# Designing a minibinder for a PH domain-containing protein

Target, a PH domain-containing protein: MTEIETVTIQLQDLNVKITAEEIRLTYDPELGDVYNITLTYDEWEDLKRWIDELKKIFTTRPEVKP

Starting minibinder: QHKNRLPYTLAQVKTLAKIVAHLFYMYAKEVAGGKYSEKEIKEVVKIVALNTVRDIIEDMEIYDEAVEIGEKAIEELLNQ

Predicted starting complex, target first:
Amino acid sequence: MTEIETVTIQLQDLNVKITAEEIRLTYDPELGDVYNITLTYDEWEDLKRWIDELKKIFTTRPEVKP
Amino acid sequence: QHKNRLPYTLAQVKTLAKIVAHLFYMYAKEVAGGKYSEKEIKEVVKIVALNTVRDIIEDMEIYDEAVEIGEKAIEELLNQ
Repeated sequence: MTEIETVTIQLQDLNVKITAEEIRLTYDPELGDVYNITLTYDEWEDLKRWIDELKKIFTTRPEVKP
Repeated sequence: QHKNRLPYTLAQVKTLAKIVAHLFYMYAKEVAGGKYSEKEIKEVVKIVALNTVRDIIEDMEIYDEAVEIGEKAIEELLNQ
């Protein structure tokens, strides 16, 4: 079997594995259980949108109006 | 669209919420660069992580229950 394109990001206890078809997130803390979940690319895009908002909150003053 | 996969279970929502909260917390600590307290970082992360979970699970039949489970999971993770 060929793993054509796989990108792995390790951020302390969190592993993000990006494959051609899905994104697998694995949380493996020093203490506690290992958790994982698989996201579609569309769900990953939702996550990326919000992580960008998180960046904006801590680097600019947020303005929220109805 | 997310419609080509089976809906999340409540257990999966709990796992999703914990993973998102953890990822966002670690990222926020890096971006905040020591300019914000742990409490301030956690307060923002709770909000943003929950919004992410809401968007990912928006199609669930038991959406309100799933959101409540996600919120509790996020709070449990971050209150350590």

All structures and binding outcomes described here were computed, and none was measured.

## Helices 2 and 3 and the end of helix 1

The first variant introduced L77Q in the binder's helix 3, where the leucine had no lasting contact with the target. The substitution was predicted to improve binding. Q77 lay against target Y27 and formed a hydrogen bond with it, which a leucine side chain cannot do. This probably gave helix 3 a useful foothold on the target's strands. Nearby, binder I19 reached target Y35, and binder H22 met target D13 and hydrogen-bonded to it, while binder M26 lost target L11. This variant became the running best.

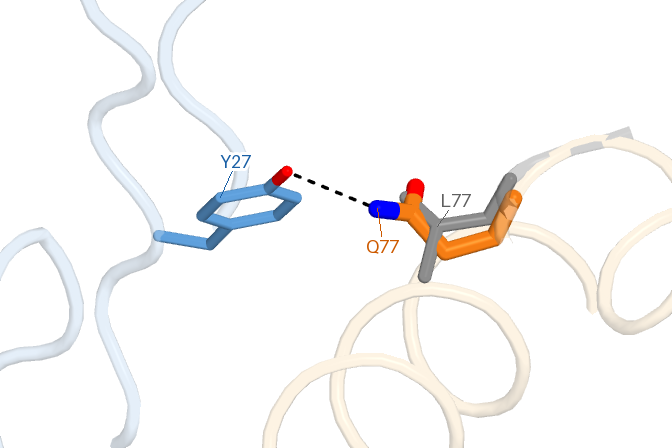
L77Q beside target Y27, with the old side chain in gray, the new one in orange and target residues in blue. Here and below, any dashes link polar atoms that lie close in one sampled model; the text counts only contacts that most of the models share.

In helix 2, binder I41 rested against target F58 and was replaced by tyrosine. I41Y was computed to be unfavorable. The tyrosine still met F58, but binder V31 shifted from F58 to target T59, and binder H22 lost its link to target D13. Several binder side chains shared F58, so the larger ring may have crowded that group.

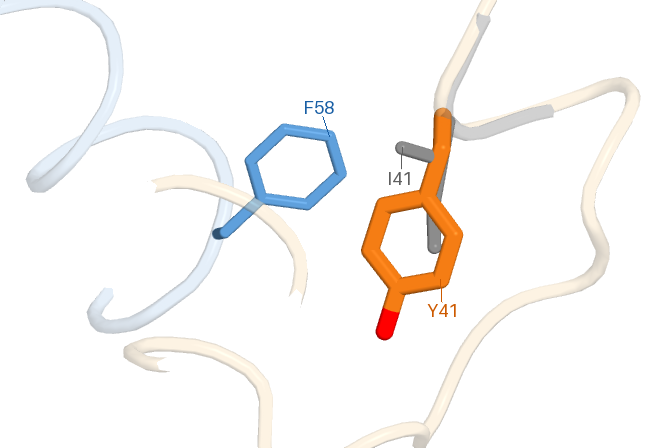
I41Y with target F58.

Further along helix 2, I56N altered a residue that lay against target E43. It was predicted to impair binding. Asparagine stayed next to E43 but formed no hydrogen bond with it, binder Y8 no longer nestled against that glutamate, and the link from binder H22 to target D13 disappeared. Glutamate has nonpolar carbons below its charged tip, and isoleucine probably covered them better than a polar amide did.

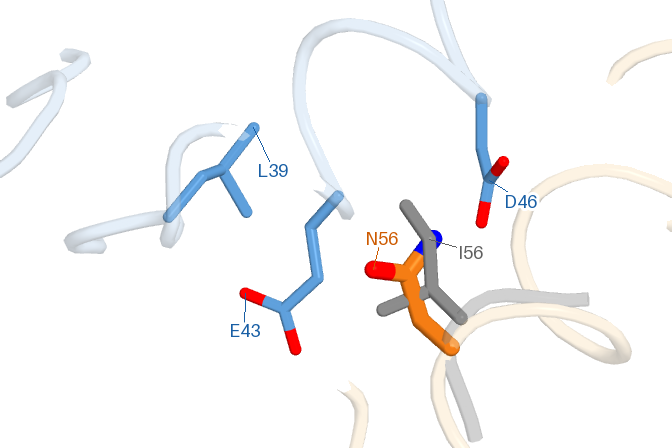
I56N with target L39, E43 and D46.

Binder A32, toward the end of helix 1, was another neighbor of target F58. Enlarging it through A32V was predicted to be harmful. Valine kept the contact, and binder Y36 gained a hydrogen bond to the F58 backbone, but binder V31 lost F58 and binder H22 lost target D13. As with I41Y, added bulk seemed to displace V31. Valine is also less suited to a helix than alanine.

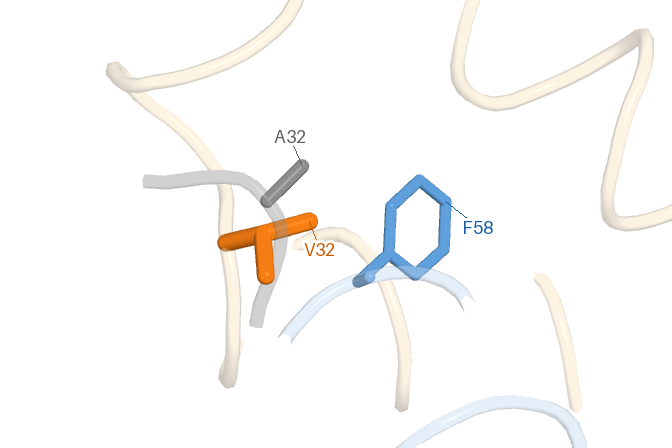
A32V with target F58.

## Along helix 1 and across to target W50

Q12I changed a binder glutamine that only grazed target I37. The substitution was computed to be unfavorable. Isoleucine made a fuller contact with I37, but binder Y8 lost its own contact there, and binder H22 parted from target D13. The new side chain may simply have competed with Y8 for the same nonpolar surface.

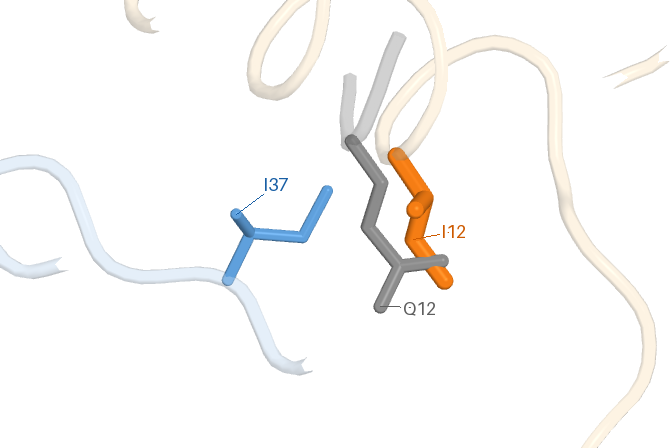
Binder Q12I with target I37.

The binder's own Y27, in helix 1, spanned target I51 and K55. Its replacement in Y27W was predicted to impair binding. Tryptophan kept I51 but exchanged K55 for target L54, while binder V31 lost target F58 and binder H22 lost target D13. The broader ring probably sat differently on the target helix and disturbed the fit one turn further along the binder.

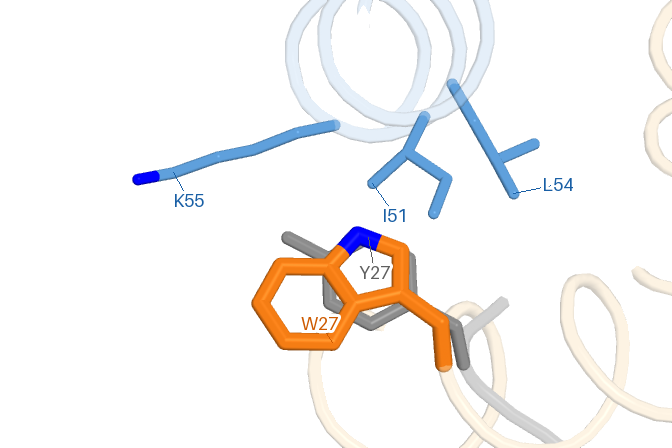
Binder Y27W with target I51, L54 and K55.

The adjacent binder residue, M26, touched target Q12 and L14, and the next variant made it arginine. M26R was predicted to be harmful. Arginine hydrogen-bonded to target Q12 but gave up L14, and the contact between binder H22 and target D13 was again absent. The new polar bond apparently did not make up for methionine's nonpolar contact with the leucine.

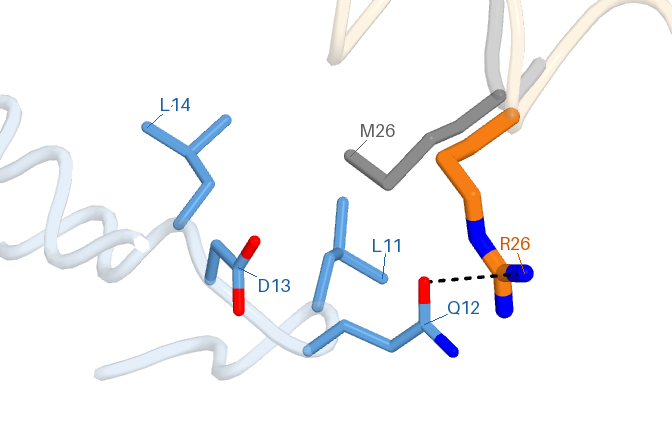
M26R with target L11, Q12, D13 and L14.

A28G removed the methyl group that binder helix 1 placed against target L54 and F58. The result was computed to be unfavorable. Glycine made only faint contact with either residue, binder I19 lost target Y35, and binder H22 lost target D13. Glycine likely left a small gap between nonpolar surfaces, and its flexible backbone may also have loosened the helix.

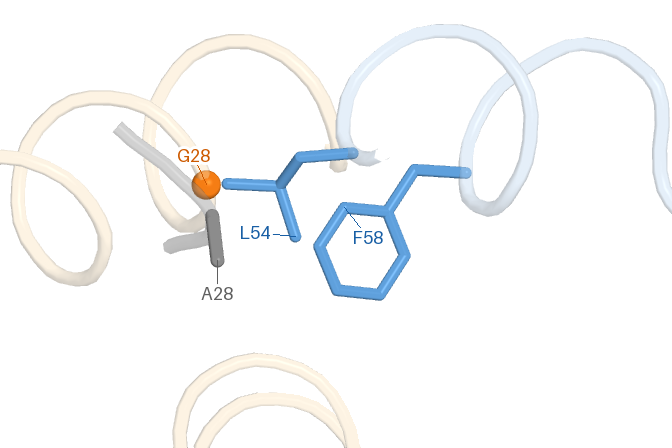
A28G with target L54 and F58.

Across on helix 2, binder N51 lay beside target W50. Exchanging it for methionine, N51M, was predicted to impair binding. Methionine kept the W50 contact and binder V45 reached target L54, although binder H22 lost target D13. A nonpolar chain beside tryptophan is chemically reasonable, and these contacts offered no clear explanation for the outcome.

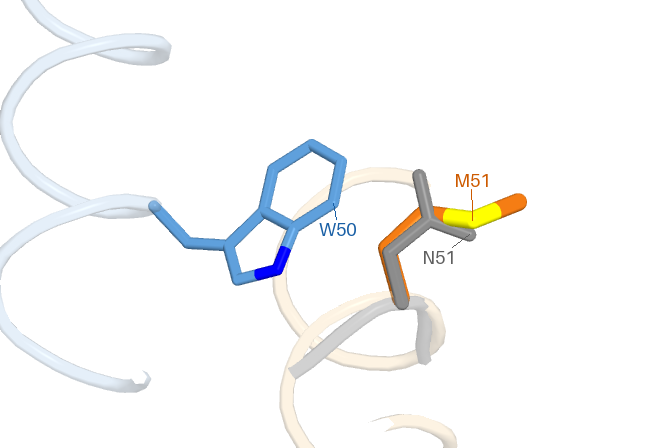
N51M with target W50.

With M26A, the binder methionine that touched target Q12 and L14 was shortened to a methyl group. This substitution was computed to be unfavorable. Alanine only brushed Q12 and no longer reached L14. Binder H22 picked up L14 but lost its hydrogen bond to target D13. Both replacements at position 26 gave up that position's contact with the leucine, suggesting that it needed length and nonpolar character together.

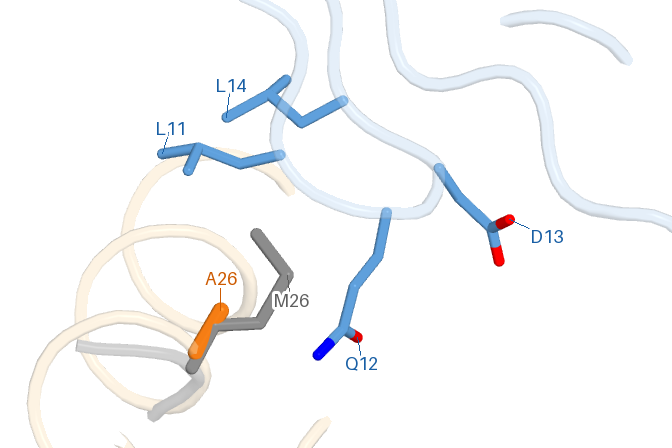
M26A with target L11, Q12, D13 and L14.

## The N-terminal loop and the middle of helix 1

Y8F removed the hydroxyl from a binder loop tyrosine that lay against target I37 and E43 and hydrogen-bonded to E43. The change was predicted to be harmless, though it brought no clear gain. Phenylalanine kept both contacts without the hydrogen bond, and binder V31 gained target K55. The ring therefore seemed to matter more than the hydroxyl. The running best retained tyrosine.

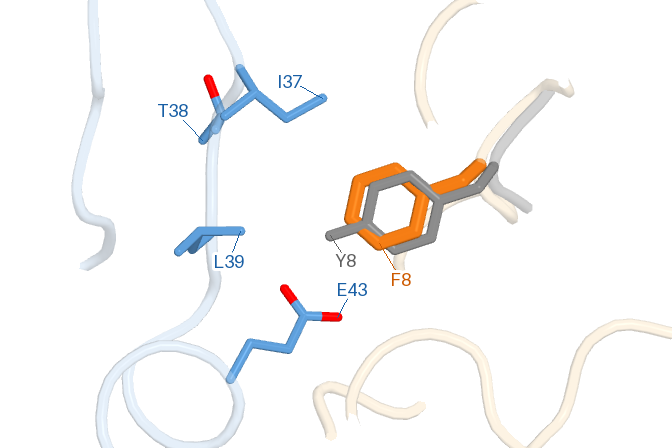
Y8F with target I37, T38, L39 and E43.

In the same loop, binder R5 formed a salt bridge with target E43 and a hydrogen bond to the backbone of target T38. R5W was predicted to impair binding. Tryptophan found no stable partner on the target, and binder H22 lost target D13. An acidic side chain and a backbone group suit arginine's flexible, positively charged reach, which a rigid neutral ring probably could not replace.

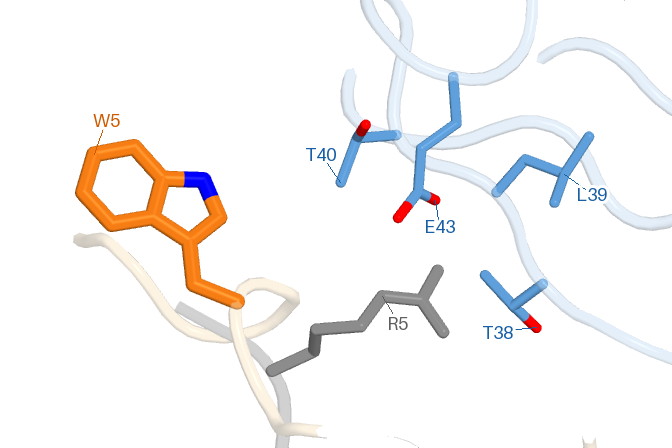
R5W with target T38, L39, T40 and E43.

L23V shortened a helix 1 leucine of the binder that bridged target L14 and L47. It was predicted to be harmful. Valine held L14 but fell short of L47, while binder M26 lost L14 and binder H22 lost target D13. Leucine's extra length was probably needed to touch the target's strand and helix at once, so nonpolar character alone was not enough.

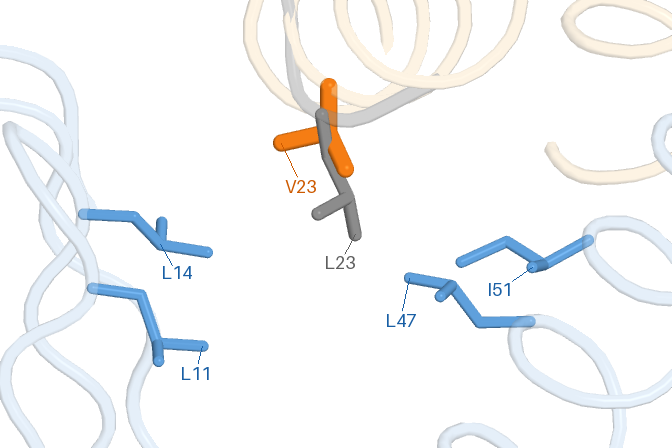
L23V with target L11, L14, L47 and I51.

Y27D put an acid in place of the binder tyrosine lying across target I51 and K55. The variant was computed to be unfavorable. Aspartate stayed near K55 without forming a salt bridge, and it lost I51. Binder V31 gained K55, but binder L16 lost target I37, and the hydrogen bonds from binder R5 to target T38 and from binder H22 to target D13 disappeared. Neither aspartate nor tryptophan touched both I51 and K55, so tyrosine's ability to span the pair may have been what counted.

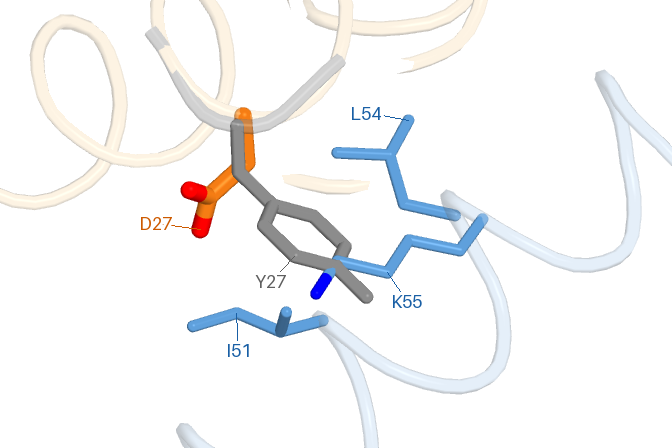
Binder Y27D with target I51, L54 and K55.

## The strand tyrosines of the target

Binder T15, in helix 1, sat against target Y35 and was trimmed to alanine. T15A was predicted to be helpful, and it joined L77Q in the running best. Alanine kept the Y35 contact. Its small methyl group may have fitted the ring more comfortably, and alanine favors a helix more than threonine does, though the contacts did not establish either reason. Binder H22 lost target D13 here too, so that loss was not by itself a sufficient explanation for the earlier unfavorable variants.

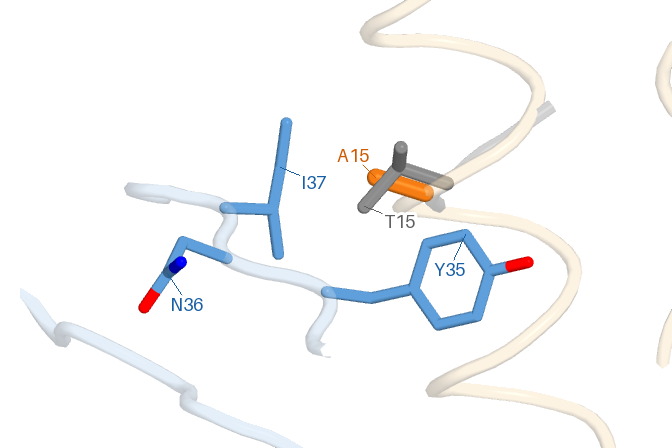
T15A with target Y35, N36 and I37.

On this new background, Q77S shortened the binder glutamine that touched and hydrogen-bonded to target Y27. The substitution was predicted to impair binding. Serine made no persistent contact with the target, and nothing else changed at the interface. Leucine had lacked a hydrogen-bonding group and serine presumably lacked the reach, whereas glutamine supplied both.

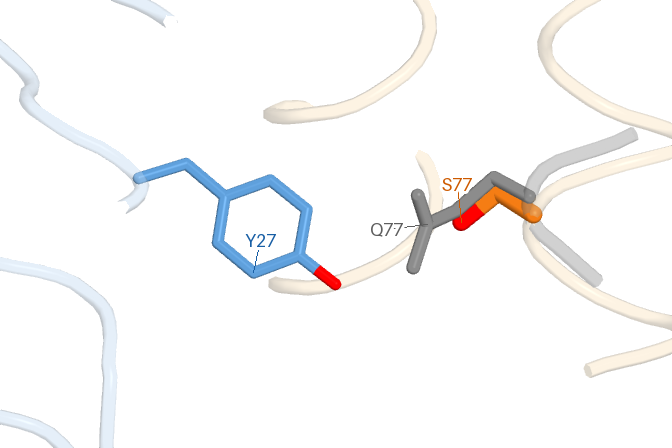
Q77S with target Y27.

Binder K14, in helix 1, also leaned on target Y35, and K14W replaced it with a large aromatic residue. The effect was computed to be neutral. Tryptophan touched the same tyrosine and added no other partners. The position appeared tolerant, perhaps because lysine's carbon chain already covered enough of the ring. Lysine remained in the running best.

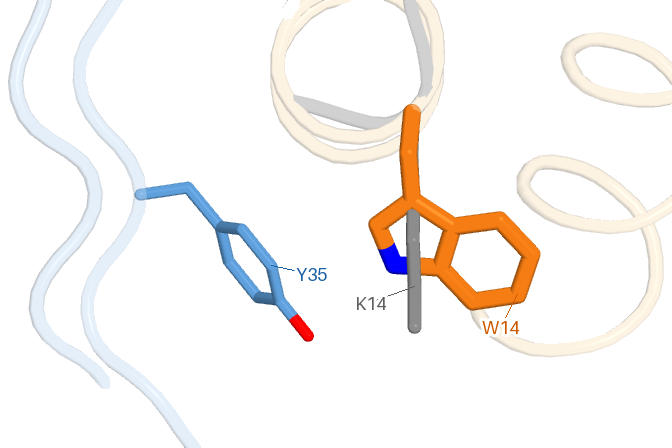
K14W with target Y35.

## The resulting interface and what the target wants

The best design overall carried L77Q and T15A. It was predicted to bind far better than the starting design, and its interface was modelled with confidence.

Final minibinder: QHKNRLPYTLAQVKALAKIVAHLFYMYAKEVAGGKYSEKEIKEVVKIVALNTVRDIIEDMEIYDEAVEIGEKAIEEQLNQ

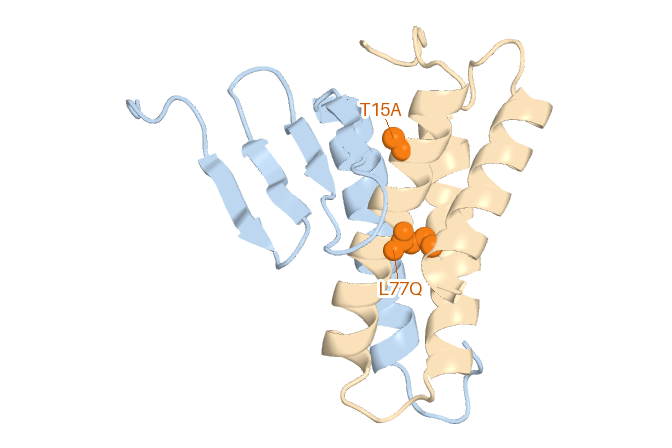
The whole final complex, with the target in pale blue, the binder in pale orange and the side chains that differ from the start as orange spheres.

The predictions favored a closely fitted, largely nonpolar surface against the target's helical face. Binder F24, V48 and T52 together covered target L47, W50, I51 and L54, although these binder positions were never varied. Binder A28, V31, A32, Y36, I41 and V44 surrounded target F58. There the predictions favored alanine at 28 and 32 and isoleucine at 41, with neither added bulk at 32 or 41 nor glycine at 28. They also favored leucine at 23 to bridge target L14 and L47, methionine at 26 to reach L14, tyrosine at 27 to span target I51 and K55, and asparagine over methionine at 51.

Along the target's strands, binder L16 and I19 lay against target I37. The predictions favored a small alanine at binder position 15 beside target Y35 and a long, polar glutamine at 77 for target Y27, while position 14 accepted lysine or tryptophan. Around target I37 and E43, they accepted tyrosine or phenylalanine at binder position 8, and preferred glutamine to isoleucine at 12 and isoleucine to asparagine at 56. Arginine was favored over tryptophan at 5, although its contacts were not a steady feature of the final model.

Overall, the predictions favored preserving the size and shape of the fitted side chains and adding a polar group where it could reach a partner without displacing another contact. They weighed against crowding target F58, shortening the binder residues that reach target L14 and L47, and trading nonpolar contact for a charge.